The starting design is a 73-residue minibinder whose three helices lie against an AcrR family transcriptional regulator from Actinomycetes. None of these binders has been made or assayed, so every structure and binding outcome here is a prediction.

Target sequence: MNTRDRIVSAAAEVMHDRGLARATTKEIARAAGLSEAALYKHFRDKIDLFLAVLGERGPTQLGTVVARLAERAGADPLDQVLREVVRAATDFYQQSFPIAASIFSERTLFEAHRAALHERGAGPHKPGRALAAYLADEQRRGRLHPAADPAAASSMILGACLERAFLGHFAEHPTDPDEFATTLVRTLLTGLAPAQPPTQATPGRQPGQAEPRE

Starting binder sequence: GNEDIDFEGYENRNIPELIDLLIDIARYADSDDVSEQALEVIGFAYASGRVYESDPDFEKVLKAFIRALKDQL

Backbone model:
Amino acid sequence: MNTRDRIVSAAAEVMHDRGLARATTKEIARAAGLSEAALYKHFRDKIDLFLAVLGERGPTQLGTVVARLAERAGADPLDQVLREVVRAATDFYQQSFPIAASIFSERTLFEAHRAALHERGAGPHKPGRALAAYLADEQRRGRLHPAADPAAASSMILGACLERAFLGHFAEHPTDPDEFATTLVRTLLTGLAPAQPPTQATPGRQPGQAEPRE
Amino acid sequence: GNEDIDFEGYENRNIPELIDLLIDIARYADSDDVSEQALEVIGFAYASGRVYESDPDFEKVLKAFIRALKDQL
């Protein structure tokens, strides 16, 4: 890894820990094992460094994953799609919390954001609607139980990602993100398994005994 | 300074052009508070993954942020 990449990686870590506005070039240089003077050989100012971090180390995946969901219905394995969504959503929420907290603590920016969303459609609820629509499509294709509620399943998936991201800011040893995604999806799909028509009567169960026909 | 920031016609700009304007605000605003807010908005845009063109709802959000920052200058 070259010196510039070391600086960008260190900056990403400091910004993650402190937030964009509170990260200092002194802290970043220390984290990279460099003097501030060495840092400034690569970046004109703090803003150039932050732009490099955001462009090169920013959250990359949730918008891309969500935009492609409709075309994946019936095409890709359901568990694979959901694991990708869980990883992308968890990473997005984890990186977004400090930024969102900063914006919403500023009265002017909070009111501007509320006004824009009041005019419709913007903001974080779009991924939930896209995921619910994807699950509804998979359900119509027979890949989910017909009694499952796609909107509720979407909320369960994204809610768990949000909780993990929030609690991750307080945990010393968070669980592995790939293990979390695998376990969450497996648990959910076990409860949402598609209906299977019975091919043989199950021994010890007699469906007609409680419902005699006359 | 504030005179280095060109707000003219920003309501008609696309997302990349609005991000460029936010960068100018972060870099040149006379108020440190406004510069910090602009940087936070840039971070929000990148964290959303919506910095590409063709997202009219996100355009509205960015324009609302820029209007709020402009009104503070």

The binder's helix 1 meets the target around Ile47 and Leu51. Helix 2 runs across target Phe50, Leu54, Ile103 and Leu109, while helix 3 lies along the stretch from target Leu109 to Ala122.

## Design 1: R27K, V41W, A64L

Binder Arg27 forms salt bridges with target Asp45 and Asp48, while Val41 rests on target Leu109 and Ala64 on target Ala112. What happens if the charge is kept and the two small side chains grow?

Predicted binding is reduced, and the binder cannot be placed reliably. Lysine may bridge two aspartates less well than arginine, or the added bulk may crowd the interface.

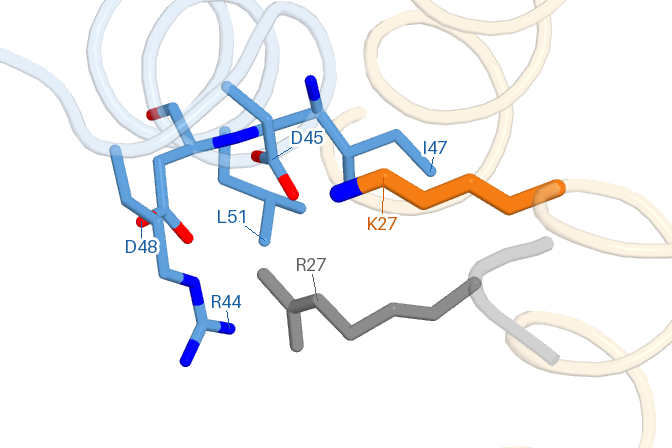
R27K near target Asp45 and Asp48, with the old side chain gray, the new one orange and target residues blue. Throughout, dashed lines are the polar contacts of just the one model drawn; the text follows the consensus of the predictions, so the two can differ.

## Design 2: V41F, D57E

Binder Val41, on target Leu109, becomes aromatic, and Asp57, on target Ala122, lengthens by a carbon. Is there room for both?

Predicted affinity decreases, and no dependable binding arrangement emerges. Both designs with a ring at position 41 fare poorly, suggesting a tight space, though neither isolates that replacement.

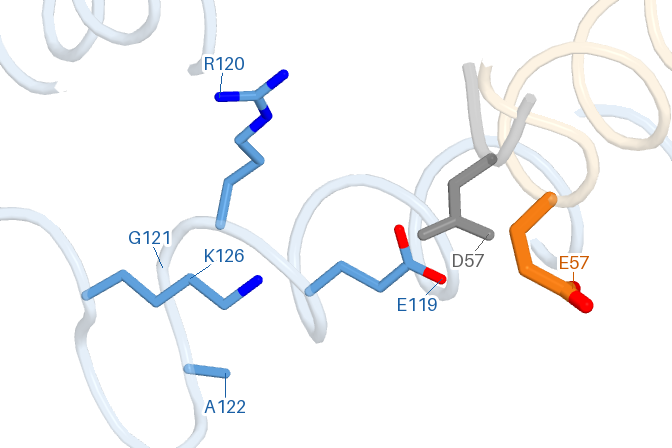
D57E beside target Arg120 and Ala122.

## Design 3: A26E, F44H, A47S

Binder Ala26 grazes target Ile47, Phe44 lies against target Ile103 and His113, and Ala47 meets target Pro59. How do more polar side chains fare here?

The combination is computed to be unfavorable, with the binder's position uncertain. These largely nonpolar surfaces probably offer polar groups little in return for shedding water.

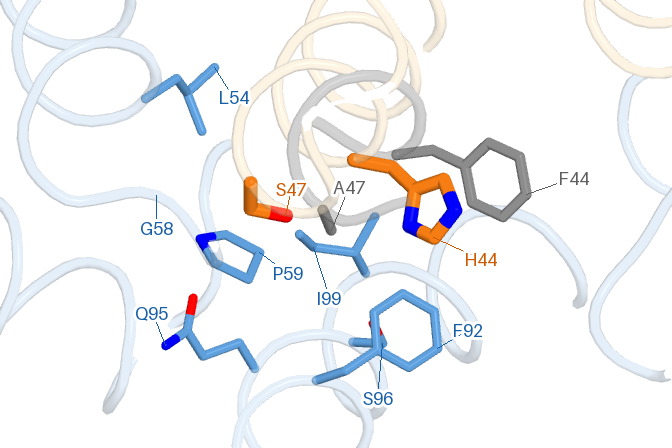
A47S and F44H with target Pro59, Phe92 and Ile99.

## Design 4: I23F, A47W

Binder Ile23 touches target Leu51, and Ala47 sits on target Pro59. Do aromatic rings suit these hydrophobic partners?

Predicted affinity is lower, and the complex is too uncertain to read contacts from. Shape may be the obstacle, since tryptophan needs far more space than alanine.

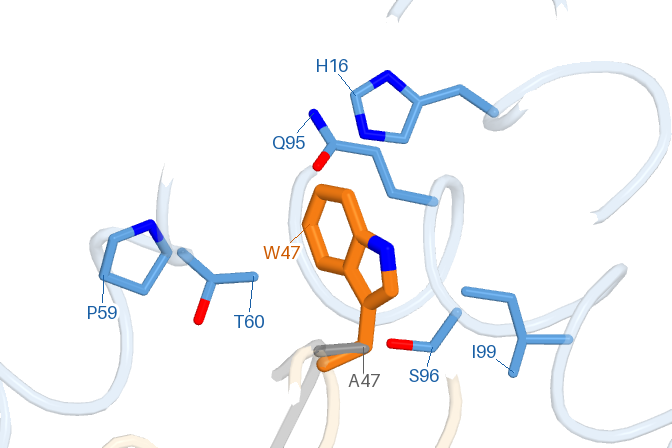
A47W among target Pro59, Gln95 and Ile99.

## Design 5: L39W, F65W

Binder Leu39 leans on target Phe50, while Phe65 nestles among target Ile103, Leu109 and His113. What does tryptophan do at both sites?

It reduces predicted binding and leaves the docking unresolved. The original residues plausibly fill these sites already, so larger rings would push the helices away.

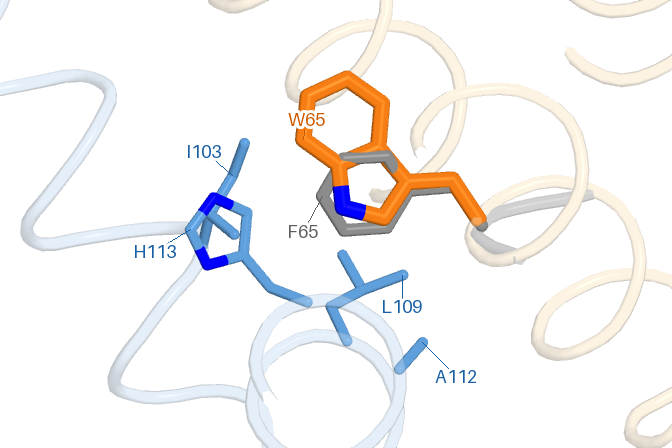
F65W with target Ile103, Leu109 and His113.

## Design 6: F65E, A68G

On binder helix 3, glutamate takes Phe65's place by target Ile103 and Leu109, and glycine replaces Ala68, which brushes target Thr108 and Ala112. How does the interface respond?

Predicted affinity decreases, with no clear placement for the binder. Burying a charge among hydrophobic residues is probably costly, and glycine may loosen the helix.

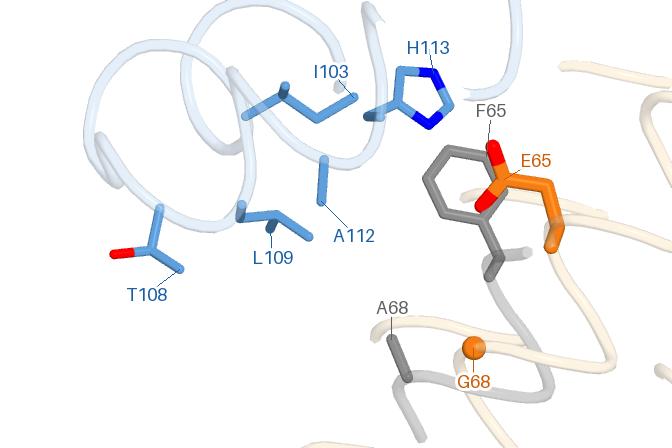
F65E and A68G facing target Thr108, Leu109 and Ala112.

## Design 7: R27E, G43A, A64V

Binder Arg27 pairs with the target aspartates, Gly43 skims target Leu20, Leu54 and Ile99, and Ala64 meets target Ala112. What follows from a charge reversal and two modest enlargements?

The set is computed to be unfavorable and yields no trustworthy complex. Repulsion between binder Glu27 and the aspartates is a likely contributor.

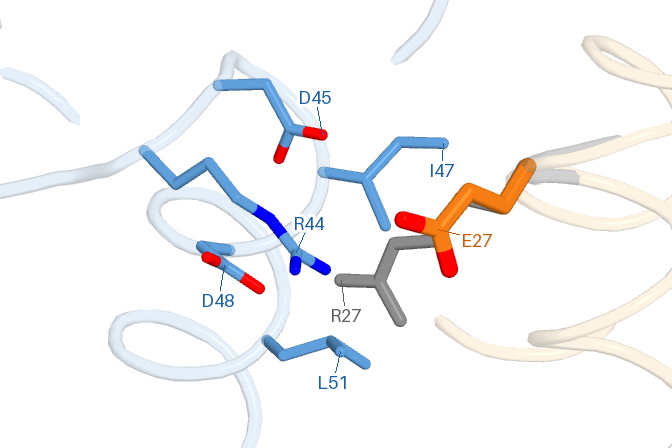
R27E near target Arg44, Asp45 and Asp48.

## Design 8: R27L, E40L, D57N

Three binder charges go: Arg27 at the target aspartates, Glu40 against target Ser102 and near Glu106, and Asp57 on target Ala122. Are neutral side chains preferable?

Predicted binding is reduced, and the binding geometry is unsettled. Losing Arg27's salt bridges may outweigh any relief from separating the two glutamates. The starting design remains the best design so far.

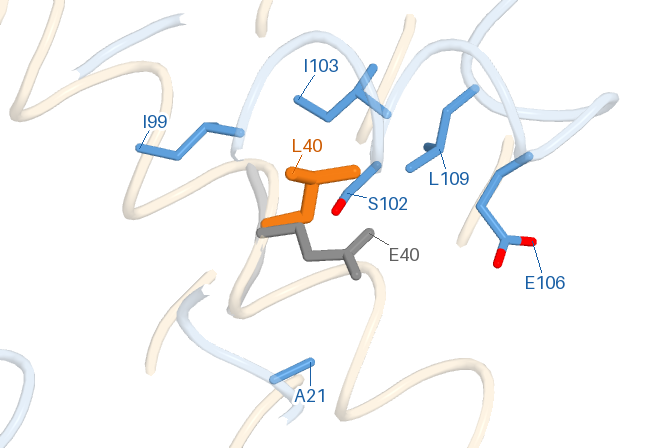
E40L beside target Ser102, Ile103 and Glu106.

## Design 9: E40Q, S48L, F65M

Binder Glu40 sits near target Glu106, Ser48 just reaches target Phe92, and Phe65 contacts target Ile103, Leu109 and His113. What do glutamine, leucine and methionine bring?

Predicted binding is essentially unchanged, and the replacements are not kept. Gln40 touches target Ser102 and Ile103 without the charge repulsion, and Leu48 settles on target Phe92, but Met65 loses target Ile103. Gains and losses may cancel.

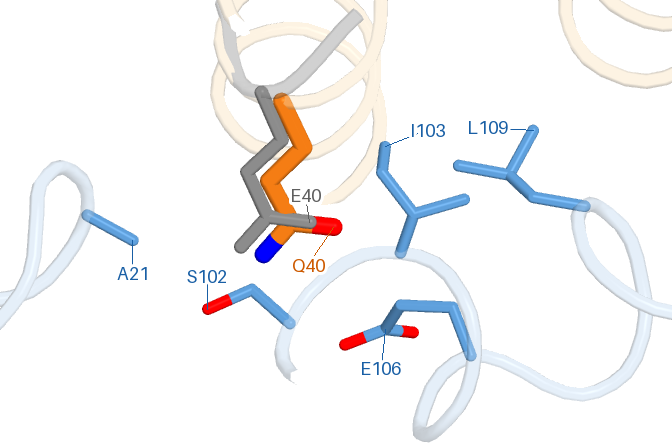
E40Q with target Ser102, Ile103 and Glu106.

## Design 10: E40I, S48F

Binder Glu40, by target Ser102 and Glu106, becomes isoleucine, and Ser48, at the edge of target Phe92, becomes phenylalanine. How does this nonpolar pair do?

Predicted affinity increases, making this the best design so far. Ile40 contacts target Ser102, Ile103, Glu106 and Leu109, and Phe48 lies against target Phe92 and Ser96. Binder Val51 also gains target Leu62 and Phe92, although Phe44 loses target His113. Removing a repulsion and burying more hydrophobic surface probably help, and both replacements carry forward.

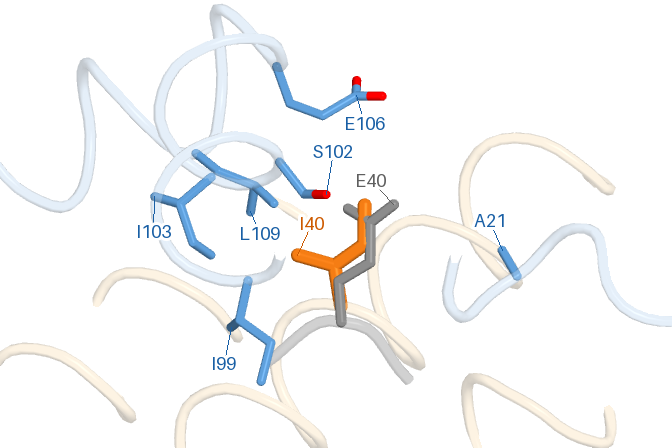
E40I among target Ser102, Ile103, Glu106 and Leu109.

## Design 11: I42P, F48V, R50N

Along binder helix 2, Ile42 rests on target Phe50, Phe48 covers target Phe92 and Ser96, and Arg50 brushes target Thr60 and Gly63. What comes of a proline and two shorter side chains?

Predicted affinity is far lower, and the binder has no reliable position. Proline likely disrupts the central helix, while valine may fall short of target Phe92.

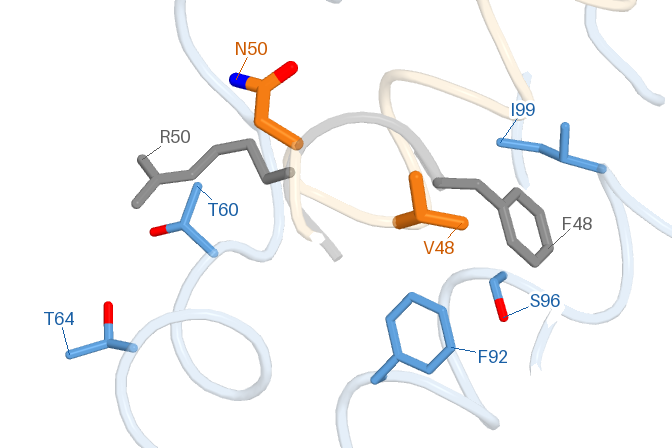
F48V and R50N with target Thr60, Phe92 and Ser96.

## Design 12: R27Y, Q37Y, Y52I

Binder Arg27 bridges the target aspartates, Gln37 touches target Glu106 and Leu109, and loop residue Tyr52 meets target Phe92, Pro124, Lys126 and Pro127. What if tyrosine enters the first two sites and leaves the third?

Predicted binding is sharply reduced, with no credible arrangement to inspect. Giving up both the salt bridges and the loop's ring could account for it.

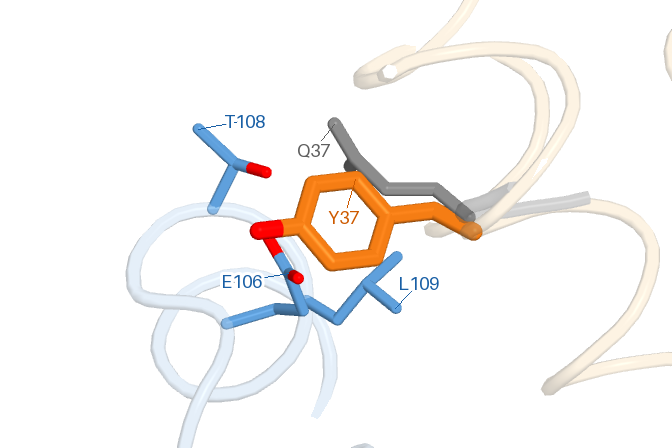
Q37Y beside target Glu106, Thr108 and Leu109.

## Design 13: E36M, A64M

Binder Glu36 lies on target Ala21, and Ala64 on target Ala112. Does flexible methionine suit these spots?

Predicted affinity decreases. Met36 keeps its contact, but Met64 only grazes target Ala112 and Ala115. Despite some new contacts elsewhere, binder Asp57 loses a salt bridge to target Arg120, and Ser54 a hydrogen bond to target Lys126. The longer residue at 64 may shift helix 3.

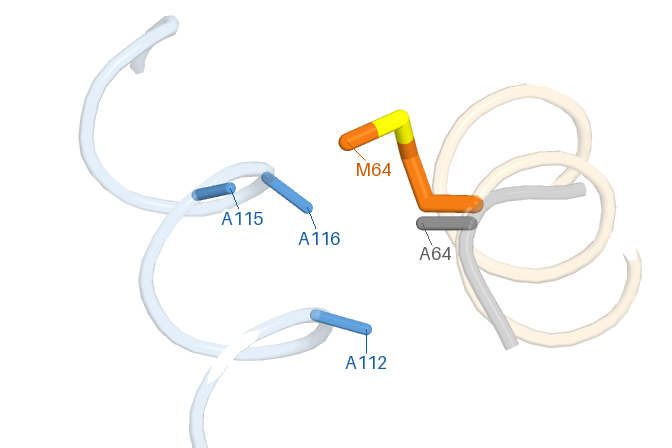
A64M facing target Ala112, Ala115 and Ala116.

## Design 14: I42M, K60R, A64E

Binder Ile42 touches target Phe50, Lys60 forms a salt bridge with target Glu119 and a hydrogen bond to target Ala116's backbone, and Ala64 meets target Ala112. What does lengthening all three do?

The combination is computed to be unfavorable. Met42 adds target Leu51 and Glu64 adds target Ala116, but Arg60 loses the salt bridge and lies against the like-charged target Arg120. That electrostatic cost may exceed the packing gained.

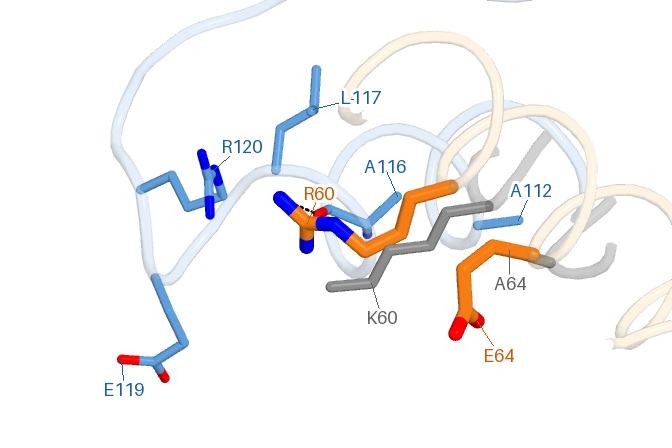
K60R and A64E with target Ala112, Glu119 and Arg120.

## Design 15: V51L, P56E, K60Y

Binder Val51 contacts target Leu62, Phe92 and Pro127, Pro56 has no steady partner, and Lys60 sits by target Ala116, Glu119 and Arg120. How do leucine, glutamate and tyrosine compare?

Predicted binding is greatly improved, and all three join the best design so far. Leu51 fits against target Phe92, Pro124 and Pro127, and its backbone hydrogen bonds to the backbone of target His125 and Lys126. Tyr60 lies along target Ala116 and Arg120 and hydrogen bonds to Glu119, while Glu56 scarcely reaches target Arg120. Closer pairing with the target loop and relief of repulsion at position 60 are plausible causes, but their shares cannot be separated.

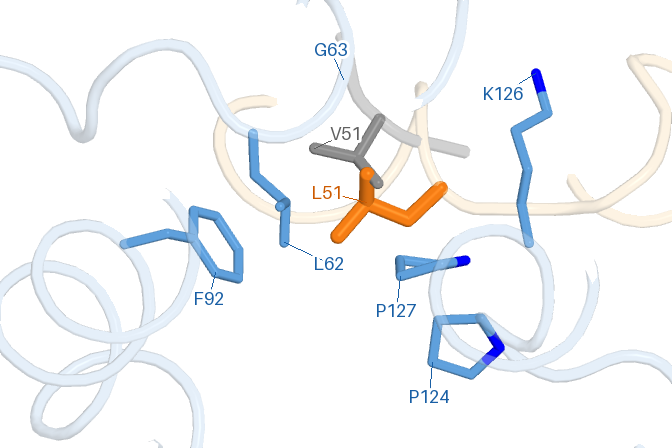
V51L among target Phe92, Pro124, Lys126 and Pro127.

## Design 16: D57V, F65L

Binder Asp57 pairs with target Arg120 and touches target Ala122, while Phe65 contacts target Ile103, Leu109, Ala112 and His113. Do the charge and the ring matter?

Predicted binding is about the same, so neither replacement is kept. Val57 loses the salt bridge and Leu65 loses target Ala112, but their other contacts hold. A new hydrogen bond from binder Glu53 to target Gly123's backbone may help compensate.

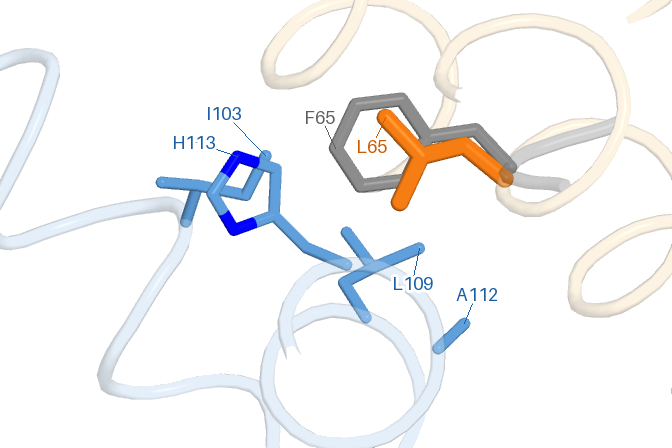
F65L with target Ile103, Leu109, Ala112 and His113.

## What the predictions favor

The best design overall is design 15, which carries E40I, S48F, V51L, P56E and K60Y. Its predicted affinity is far higher than the starting design's, and its interface is modelled with confidence.

Final binder sequence: GNEDIDFEGYENRNIPELIDLLIDIARYADSDDVSEQALIVIGFAYAFGRLYESDEDFEYVLKAFIRALKDQL

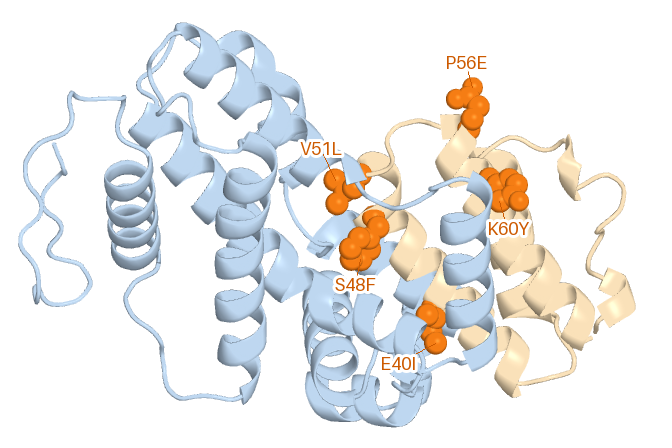
The whole final complex, with the target pale blue, the binder pale orange and side chains that differ from the start as orange spheres.

The predictions favor a hydrophobic face on binder helix 2: isoleucine at 40 beside target Ile103 and Glu106, phenylalanine at 44 on target Ile99, Ile103 and His113, phenylalanine at 48 on target Phe92, and leucine at 51 against the target loop from Pro124 to Pro127. On helix 3, they favor tyrosine at 60, next to target Glu119 and Arg120, and a nonpolar residue at 65, where leucine and methionine appear tolerable in place of phenylalanine. They also favor keeping binder Arg27 at target Asp45 and Asp48, and binder Tyr52 by the target loop.

Designs are predicted to bind less well when they enlarge binder Val41, Ala47 or Ala64, put tryptophan or a charge at 65, make the hydrophobic face more polar, or place proline within helix 2. Because the replacements always come in groups, each of these preferences is an inference from combined effects.